# Varying an antibody Fv against ribosome-binding factor A

The target was ribosome-binding factor A from Prochlorococcus marinus: MPNNFRLAKVSSLLKKEITLILQNDLENDLIRDYFVNISKIDLSGDLQHCKIYITSTAKETVRKEIVANLNTAKSFIRNNLGKRIEMRRVPEIIFKEDIVLDKGLSVLKLLDELKNKHQDKNYEDKDANS

The starting Fv, with heavy (HC) and light (LC) chains each numbered sequentially: VH: QVQLQESGPGLVKPSETLSLTCTVSGFSVSNHYYHWVRQAPGKGLEWLGVITPSLRPHYNTPFTSRLTISVDTSKNQFSLKLSSVTAADTAVYYCARYETGNSTHWGQGTLVTVSS VL: EIVLTQSPDFQSVTPKEKVTITCRASQSVSLVLHWYQQKPDQSPKLLIKHASTLLSGIPSRFSGSGSGTDFTLTINSLEAEDAATYYCQQNLQSQRTFGQGTKLEIK

Predicted complex (target, then binder):
């Protein structure tokens, strides 16, 4: 394992600063309209490569477009990172879906829809196990 | 209840600076994306620029040397300055806030004529 | 410097007919293409986001499709109140551009 104390500090800084860029500086309506968030960062031990996992409120087909749009904006995001942080070299970045978290959120959304459907048709049927 | 209202001189002489203010009502000007868009008489819409929540402006490329967009949080306003104007800058100027979700907010527009 | 070219520039239309307006981008804009309606002496009104997402309160006769470079706005059964100028707009890479507009008139 790389020096995880240094990796953790740099990863936390990158997550914070990239989050701010996505929220406050990126001019892409797809990214903003679907509430894109960073769920985790996977930074290589040499600090040269950064995988950025994102979640959003979008459905699956739009989620793929969100990731594609973020990766099209990589140069803009790296340039803004260079202005915000004092690193000798800003890592290369790539955006990916957080498939595990998105699947979890989709299951919770389905369960919530089933509860609302039962409430609309029969208010006596309470699903305590949902 | 959210309202945006443009204000400023309706007549500007050539070579001078066009200056407009958008007053924001019903919410704080902070932490939103604010745009300026113009429309020359009988013509289409032209995006001029945006100021971001971090107060960083982004301008449409042809206007980079002449355009300034800024925010005054104490007056709950944002502003447009366009220097060295010509008759080609005669237009209705709109301020706008782009919102997430299903709405955008536009001012009613103000006509600015560039003439001697 | 993404240019959006709309077709047609003008169209005179009989009520209840189907109207199709196209928007072609000079390079891919993914799904980041929006449609606005502007009636005379009014501010623009957003109809459709992200090629096909109809905004709340917009009549279901409006629909949008496309991705990449070729996009279409459709009005399925035109009503008199739909007489307006329609604009496509893209916002890829922090440079918003509008198409030149399509004016619809009622015969």
């Amino acid at each position: 394992m790389p020096n995880n104390f240094r990796l953790a500090k740099v990863s936390s800084l990158l997550k914070k600063e990239i989050t701010l860029i996505l929220q406050n500086d990126l001019e892409n309506d797809l990214i903003r309209d679907y509430f894109v968030n960073i769920s985790k960062i996977d930074l290589s031990g040499d600090l040269q490569h950064c995988k950025i996992y994102i979640t959003s409120t979008a459905k699956e087909t739009v989620r793929k477009e969100i990731v594609a749009n973020l990766n099209t904006a990589k140069s803009f995001i790296r340039n803004n990172l260079g202005k915000r942080i004092e690193m000798r070299r800003v890592p290369e970045i790539i955006f990916k879906e957080d498939i595990v978290l998105d699947k979890g959120l989709s299951v919770l959304k389905l369960l919530d829809e089933l509860k609302n459907k039962h409430q609309d048709k029969n208010y006596e049927d309470k699903d305590a196990n949902s | 209840q959210v309202q945006l209202q443009e204000s400023g001189p309706g007549l500007v002489k050539p070579s001078e600076t066009l200056s407009l203010t958008c007053t924001v009502s019903g919410f704080s000007v902070s932490n939103h994306y604010y745009h300026w868009v113009r429309q020359a008489p009988g013509k289409g819409l032209e995006w001029l620029g945006v100021i971001t929540p971090s107060l960083r402006p982004h301008y449409n490329t042809p206007f980079t040397s002449r355009l300034t967009i800024s925010v005054d949080t104490s007056k709950n306003q944002f502003s447009l300055k366009l220097s060295s104007v010509t008759a080609a800058d005669t237009a209705v100027y709109y301020c706008a806030r782009y919102e997430t979700g299903n709405s955008t907010h536009w001012g009613q527009g103000t006509l600015v004529t560039v003439s001697s | 410097e993404i240019v959006l070219t709309q077709s047609p520039d003008f169209q005179s239309v009989t009520p209840k007919e189907k109207v199709t307006i196209t928007c072609r981008a000079s390079q891919s804009v993914s799904l980041v293409l929006h449609w606005y309606q502007q009636k005379p002496d009014q501010s623009p009104k957003l109809l459709i986001k992200h090629a096909s997402t109809l905004l709340s309160g917009i009549p279901s006769r409006f629909s949008g499709s496309g991705s990449g470079t070729d996009f279409t706005l459709t009005i399925n059964s035109l009503e008199a109140e739909d007489a307006a100028t329609y604009y496509c707009q893209q916002n890829l890479q922090s440079q918003r551009t509008f198409g030149q507009g399509t004016k619809l008139e009622i015969k």

All structures and outcomes here were computed, and none was confirmed by experiment.

## Round 1: LC L31K, N91R and S94N

Initially, LC Leu31 rested against target Glu65, LC Asn91 and LC Ser94 hydrogen-bonded to the target's Glu27 backbone, and LC Asn91 also bonded to target Asp29.

Upon mutation of all three, the complex was predicted to form about as readily, so the starting design stayed. LC Arg91 made a salt bridge with target Asp29, LC Lys31 added a backbone bond to target Glu65, and LC Asn94 reached the target's Asp25 backbone. Lost HC contacts may have offset these gains.

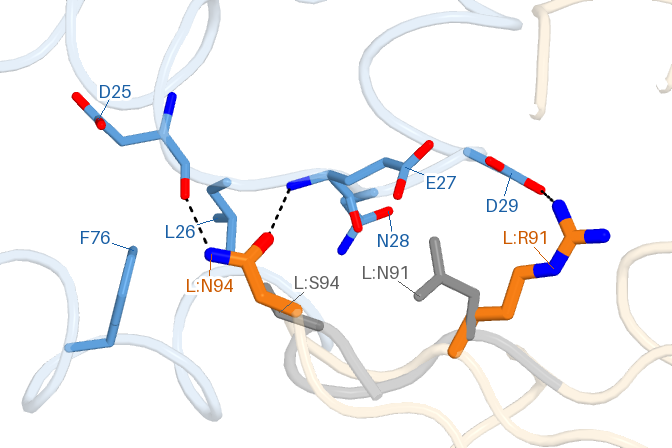
LC N91R and S94N near target Asp25, Glu27 and Asp29, with old side chains gray, new ones orange and target residues blue. Each close-up shows one of several predicted models, with close polar atoms joined by dashes; the text follows the consensus of the predictions, so the two can differ.

## Round 2: HC E99G and T100Y, LC R96H

HC Glu99 grazed target Asp33, HC Thr100 lay against target Arg32, Asp33 and Phe35, and LC Arg96 formed salt bridges with target Glu27 and Asp29.

Predicted engagement of the target persisted essentially unchanged, and the variant was set aside. HC Tyr100 packed against target Arg32 and Phe35, while LC His96 hydrogen-bonded to target Glu27. Relief of repulsion from target Arg32 perhaps balanced the lost salt bridges.

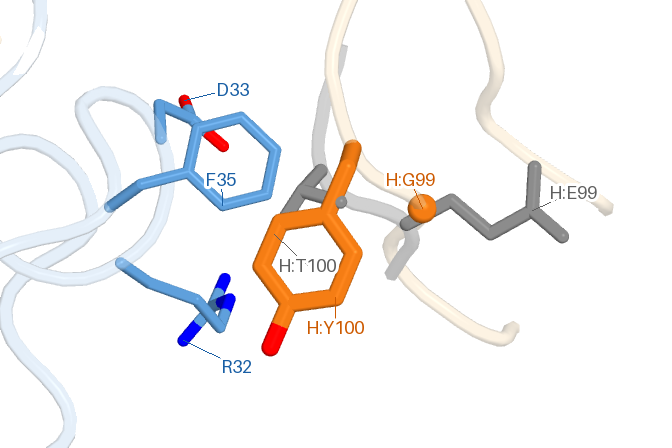
HC T100Y and E99G beside target Arg32, Asp33 and Phe35.

## Round 3: HC Y98H

HC Tyr98, in CDR-H3, lay across target Asp29, Arg32 and Asp33, hydrogen-bonding to the last.

Basically, Y98H probably pushed predicted binding downward, and it was dropped. The smaller histidine contacted only target Asp29, through packing and a hydrogen bond. Elsewhere, HC Arg56 lost its salt bridge to target Asp25, so any cost may have been partly indirect.

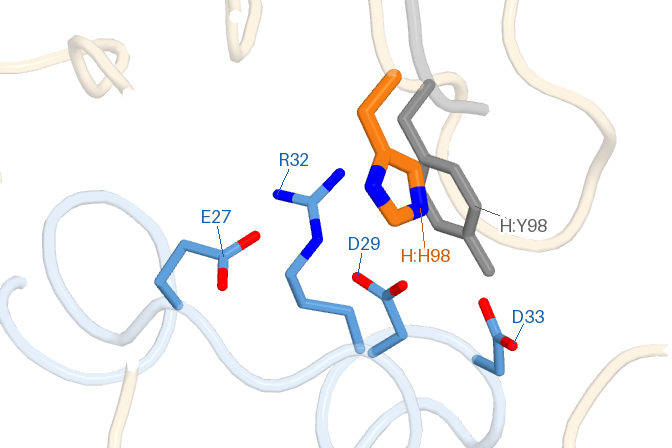
HC Y98H with target Asp29, Arg32 and Asp33.

## Round 4: LC S94N

This mutation returned alone, replacing the CDR-L3 serine that touched target Glu27 and bonded to its backbone.

Upon S94N, the modelled complex formed more readily, making this the best design so far. Asparagine kept those contacts and added a backbone-to-backbone hydrogen bond with target Glu27. A closer fit to this loop, whose backbone offered polar partners, likely explained the benefit.

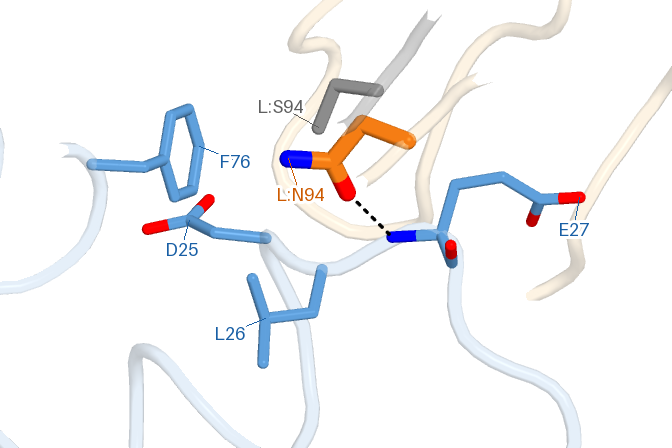
LC S94N beside target Asp25, Leu26 and Glu27.

## Round 5: LC T53Q

LC Thr53, in CDR-L2, had no lasting contact with the target.

Computed engagement by the T53Q variant held about level, so threonine stayed. The longer glutamine reached target Tyr34 with a hydrogen bond, but contacts elsewhere disappeared, possibly cancelling its value.

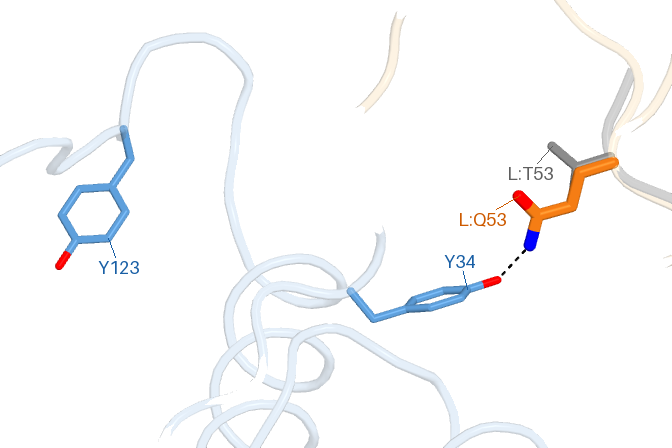
LC T53Q with target Tyr34 and Tyr123.

## Round 6: HC S54T and Y98V, LC Q93H

HC Ser54 hydrogen-bonded to target Asn24 and Asp25, HC Tyr98 to target Asp33, and LC Gln93 to target Thr72.

Together, the mutations pushed predicted binding downward and were discarded. HC Thr54 bonded only to target Asn24, HC Val98 merely brushed target Arg32, and LC His93 leaned on target Ala73. The Fv also shifted, and HC Tyr33 lost bonds to the target backbone, a plausible cost that no single mutation could be blamed for.

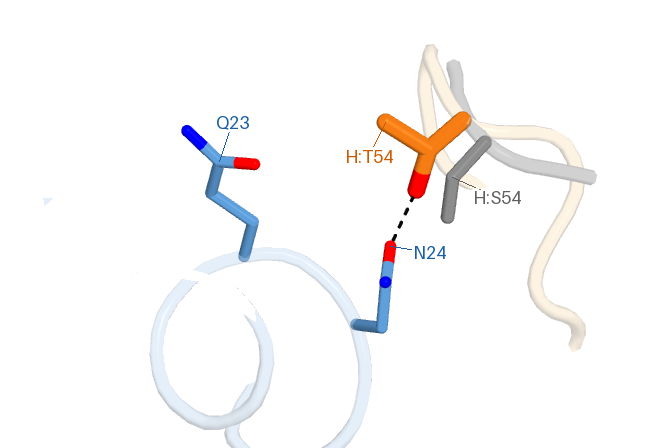
HC S54T near target Gln23 and Asn24, with the old binder laid onto the new pose.

## Round 7: HC H58Y, LC V32N and T53E

HC His58 bonded to the target's Asp25 backbone and touched its Glu27 and Phe76. LC Val32 sat against target Leu30, while LC Thr53 had no steady partner.

Predicted engagement by this variant intensified, and it became the best design so far. HC Tyr58 packed against target Phe76, LC Asn32 hydrogen-bonded to target Asn28 and Asn69, and LC Glu53 bonded to target Tyr34. An amide linking a target loop to a helix, as valine could not, may have helped, though the three effects were not separated.

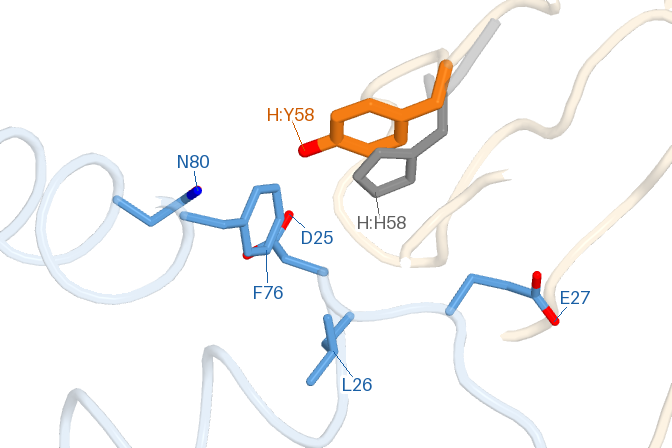
HC H58Y with target Asp25, Glu27 and Phe76.

## Round 8: HC Y98I, LC Q93N

HC Tyr98 still covered target Asp29 and Arg32 and bonded to target Asp33, while LC Gln93 now touched target Ala73.

The pair nudged predicted binding slightly upward and was carried forward. Both new side chains only skimmed the target, so their own contacts did not explain the gain. Other residues may have settled better: HC Thr52 gained a bond to target Asp25, and HC Thr100 met target Asp29.

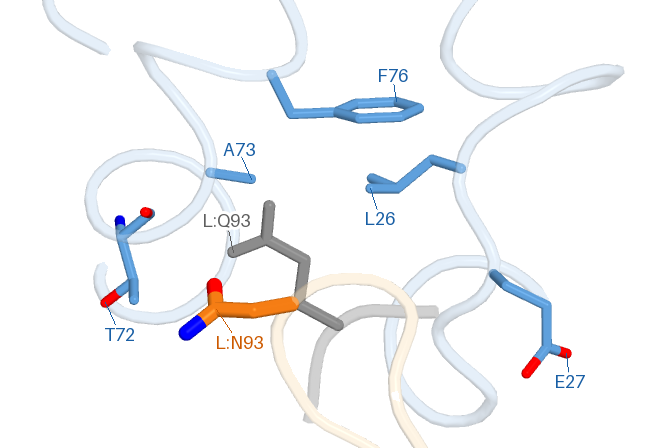
LC Q93N near target Thr72 and Ala73.

## Round 9: LC L31I and K49R

LC Leu31 rested on target Val62 and Glu65, and the framework residue LC Lys49 formed a salt bridge with target Asp33.

Upon these conservative swaps, the complex was expected to form less readily, and neither was kept. LC Ile31 added contact with target Leu30, and LC Arg49 preserved the bridge. The cause was unclear, though HC His35 and HC Val50 both lost touch with target Glu27.

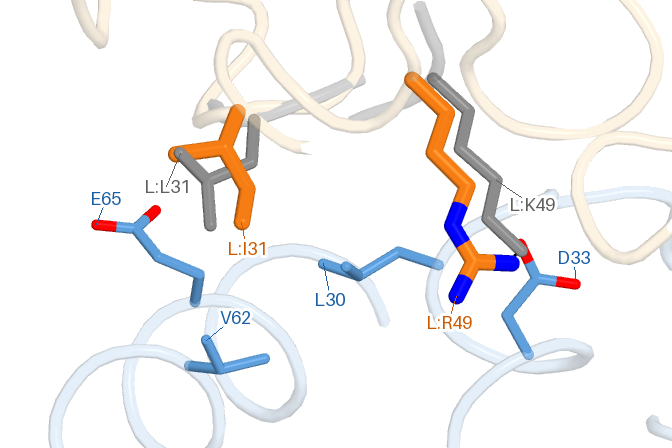
LC L31I and K49R with target Leu30, Asp33, Val62 and Glu65.

## Round 10: LC N94H

By now, LC Asn94 bonded to the target backbone at Asp25 and Glu27 and nestled against target Leu26, Glu27 and Phe76.

Modelled engagement by the N94H variant waned, so asparagine stayed. Histidine kept the backbone bond to target Glu27 but lost the one to target Asp25. Its bulkier ring probably matched this stretch less well than a compact amide.

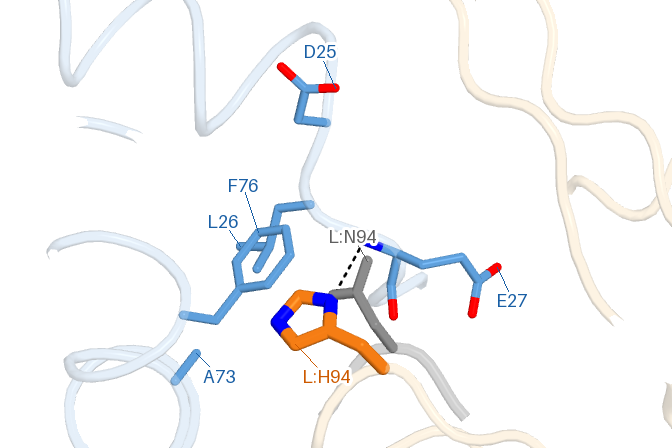
LC N94H beside target Asp25, Leu26, Glu27 and Phe76.

## Round 11: LC N93F

LC Asn93 made only glancing contact with Thr72 and Ala73 on a target helix.

Basically, N93F moved predicted binding nowhere and was not adopted. Phenylalanine packed against both residues, but HC Tyr33 lost contacts with target Asp25 and Glu27, suggesting an even trade.

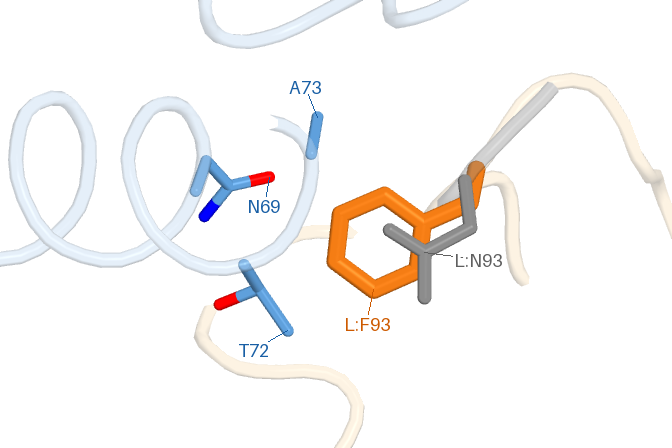
LC N93F with target Asn69, Thr72 and Ala73.

## Round 12: HC L55R

HC Leu55 sat in CDR-H2 without a consistent target partner.

Upon L55R, the computed complex formed about as readily, and leucine remained. Arginine found no partner either, presumably leaving its charge too far from the target's acidic residues to matter.

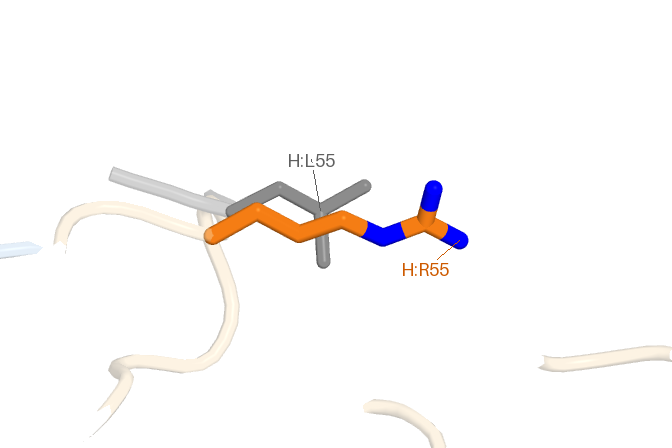
HC L55R, with no target residue close enough to draw.

## Round 13: HC P53K and R56Q, LC H50V

HC Pro53 touched target Asn24. HC Arg56 paired with target Asp25 and Asn80 but lay near the like-charged target Arg84. LC His50 contacted target Asp29 and Leu30 and bonded to target Asp33.

Predicted engagement persisted much as before, leaving the best design so far in place. HC Gln56 gave up the salt bridge, and LC Val50 lost target Asp33. A new backbone bond from HC Lys53 to target Asn24, along with reduced repulsion, may have compensated.

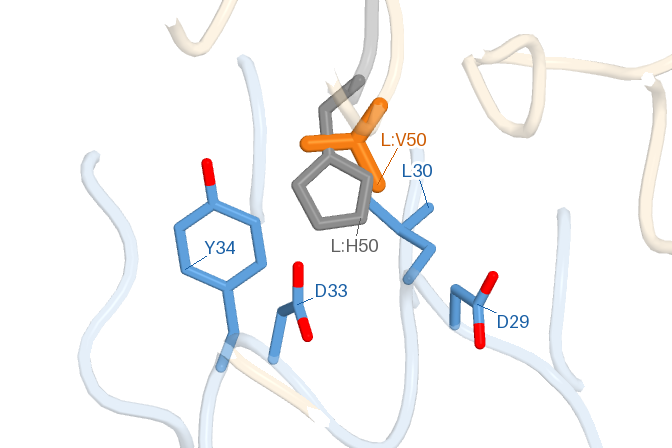
LC H50V near target Asp29, Leu30 and Asp33.

## Round 14: LC H50V and R96N

LC His50 lay against target Asp29, Leu30 and Asp33, while LC Arg96 bridged target Glu27 and Asp29.

This combination pushed expected binding downward and was dropped. LC Val50 scarcely reached the target, and LC Asn96 offered only a hydrogen bond to target Glu27. Each position had changed in other combinations without net harm, so weakening both around target Asp29 may have been the problem.

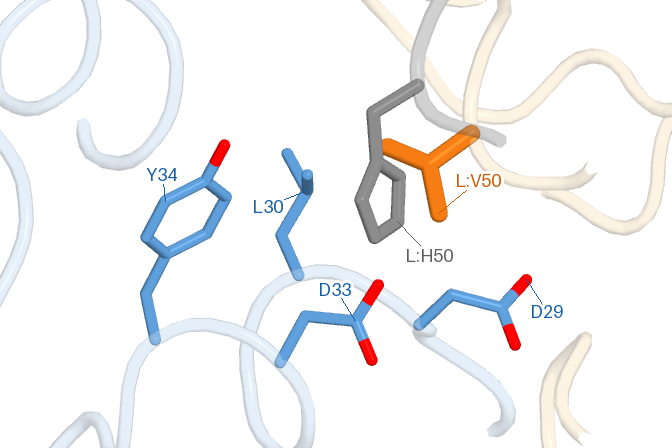
LC H50V with target Asp29, Leu30, Asp33 and Tyr34.

## What this target wants from a binder

The best design overall came from round 8, and its predicted binding was far better than the start's. It carried HC H58Y and Y98I with LC V32N, T53E, Q93N and S94N, and its interface was modelled with confidence.

Its sequence: VH: QVQLQESGPGLVKPSETLSLTCTVSGFSVSNHYYHWVRQAPGKGLEWLGVITPSLRPYYNTPFTSRLTISVDTSKNQFSLKLSSVTAADTAVYYCARIETGNSTHWGQGTLVTVSS VL: EIVLTQSPDFQSVTPKEKVTITCRASQSVSLNLHWYQQKPDQSPKLLIKHASELLSGIPSRFSGSGSGTDFTLTINSLEAEDAATYYCQQNLNNQRTFGQGTKLEIK

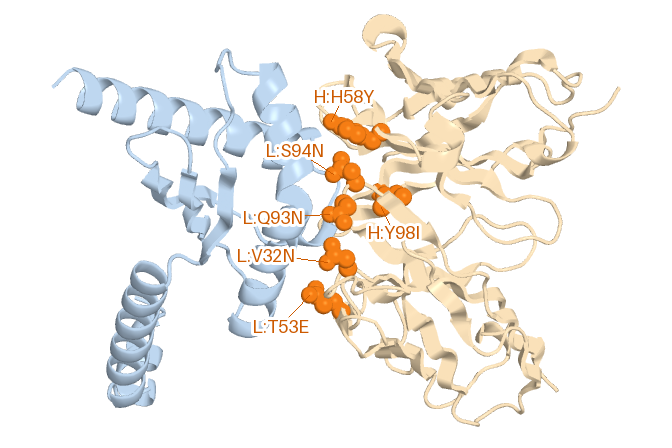
The final complex, with the target pale blue, the binder pale orange and side chains that differ from the start as orange spheres.

The predictions favored a largely polar grip on the target's acid-rich stretch from Gln23 to Tyr34. HC Tyr33, Thr52 and Ser54 and LC Asn91 and Asn94 hydrogen-bonded to its backbone. The clearest preference was at LC 94, where asparagine outranked both serine and histidine. Positive LC Arg96 and Lys49, with hydrogen-bonding LC His34 and His50, met the carboxylates of target Glu27, Asp29 and Asp33.

Around that core, the predictions favored a set of three: tyrosine at HC 58 against target Phe76, an amide at LC 32 between target Asn28 and Asn69, and glutamate at LC 53 beside target Tyr34. HC 98 did not need an aromatic ring, since isoleucine served in the best design.

They argued against histidine at LC 94 and probably at HC 98, against shrinking LC 50 and 96 together, and against pairing LC L31I with K49R. The combination that shifted the Fv and loosened HC Tyr33 was also disfavored. An added peripheral contact alone brought no predicted gain, so the priority they suggested was preserving the hydrogen bonds along the target's central loop.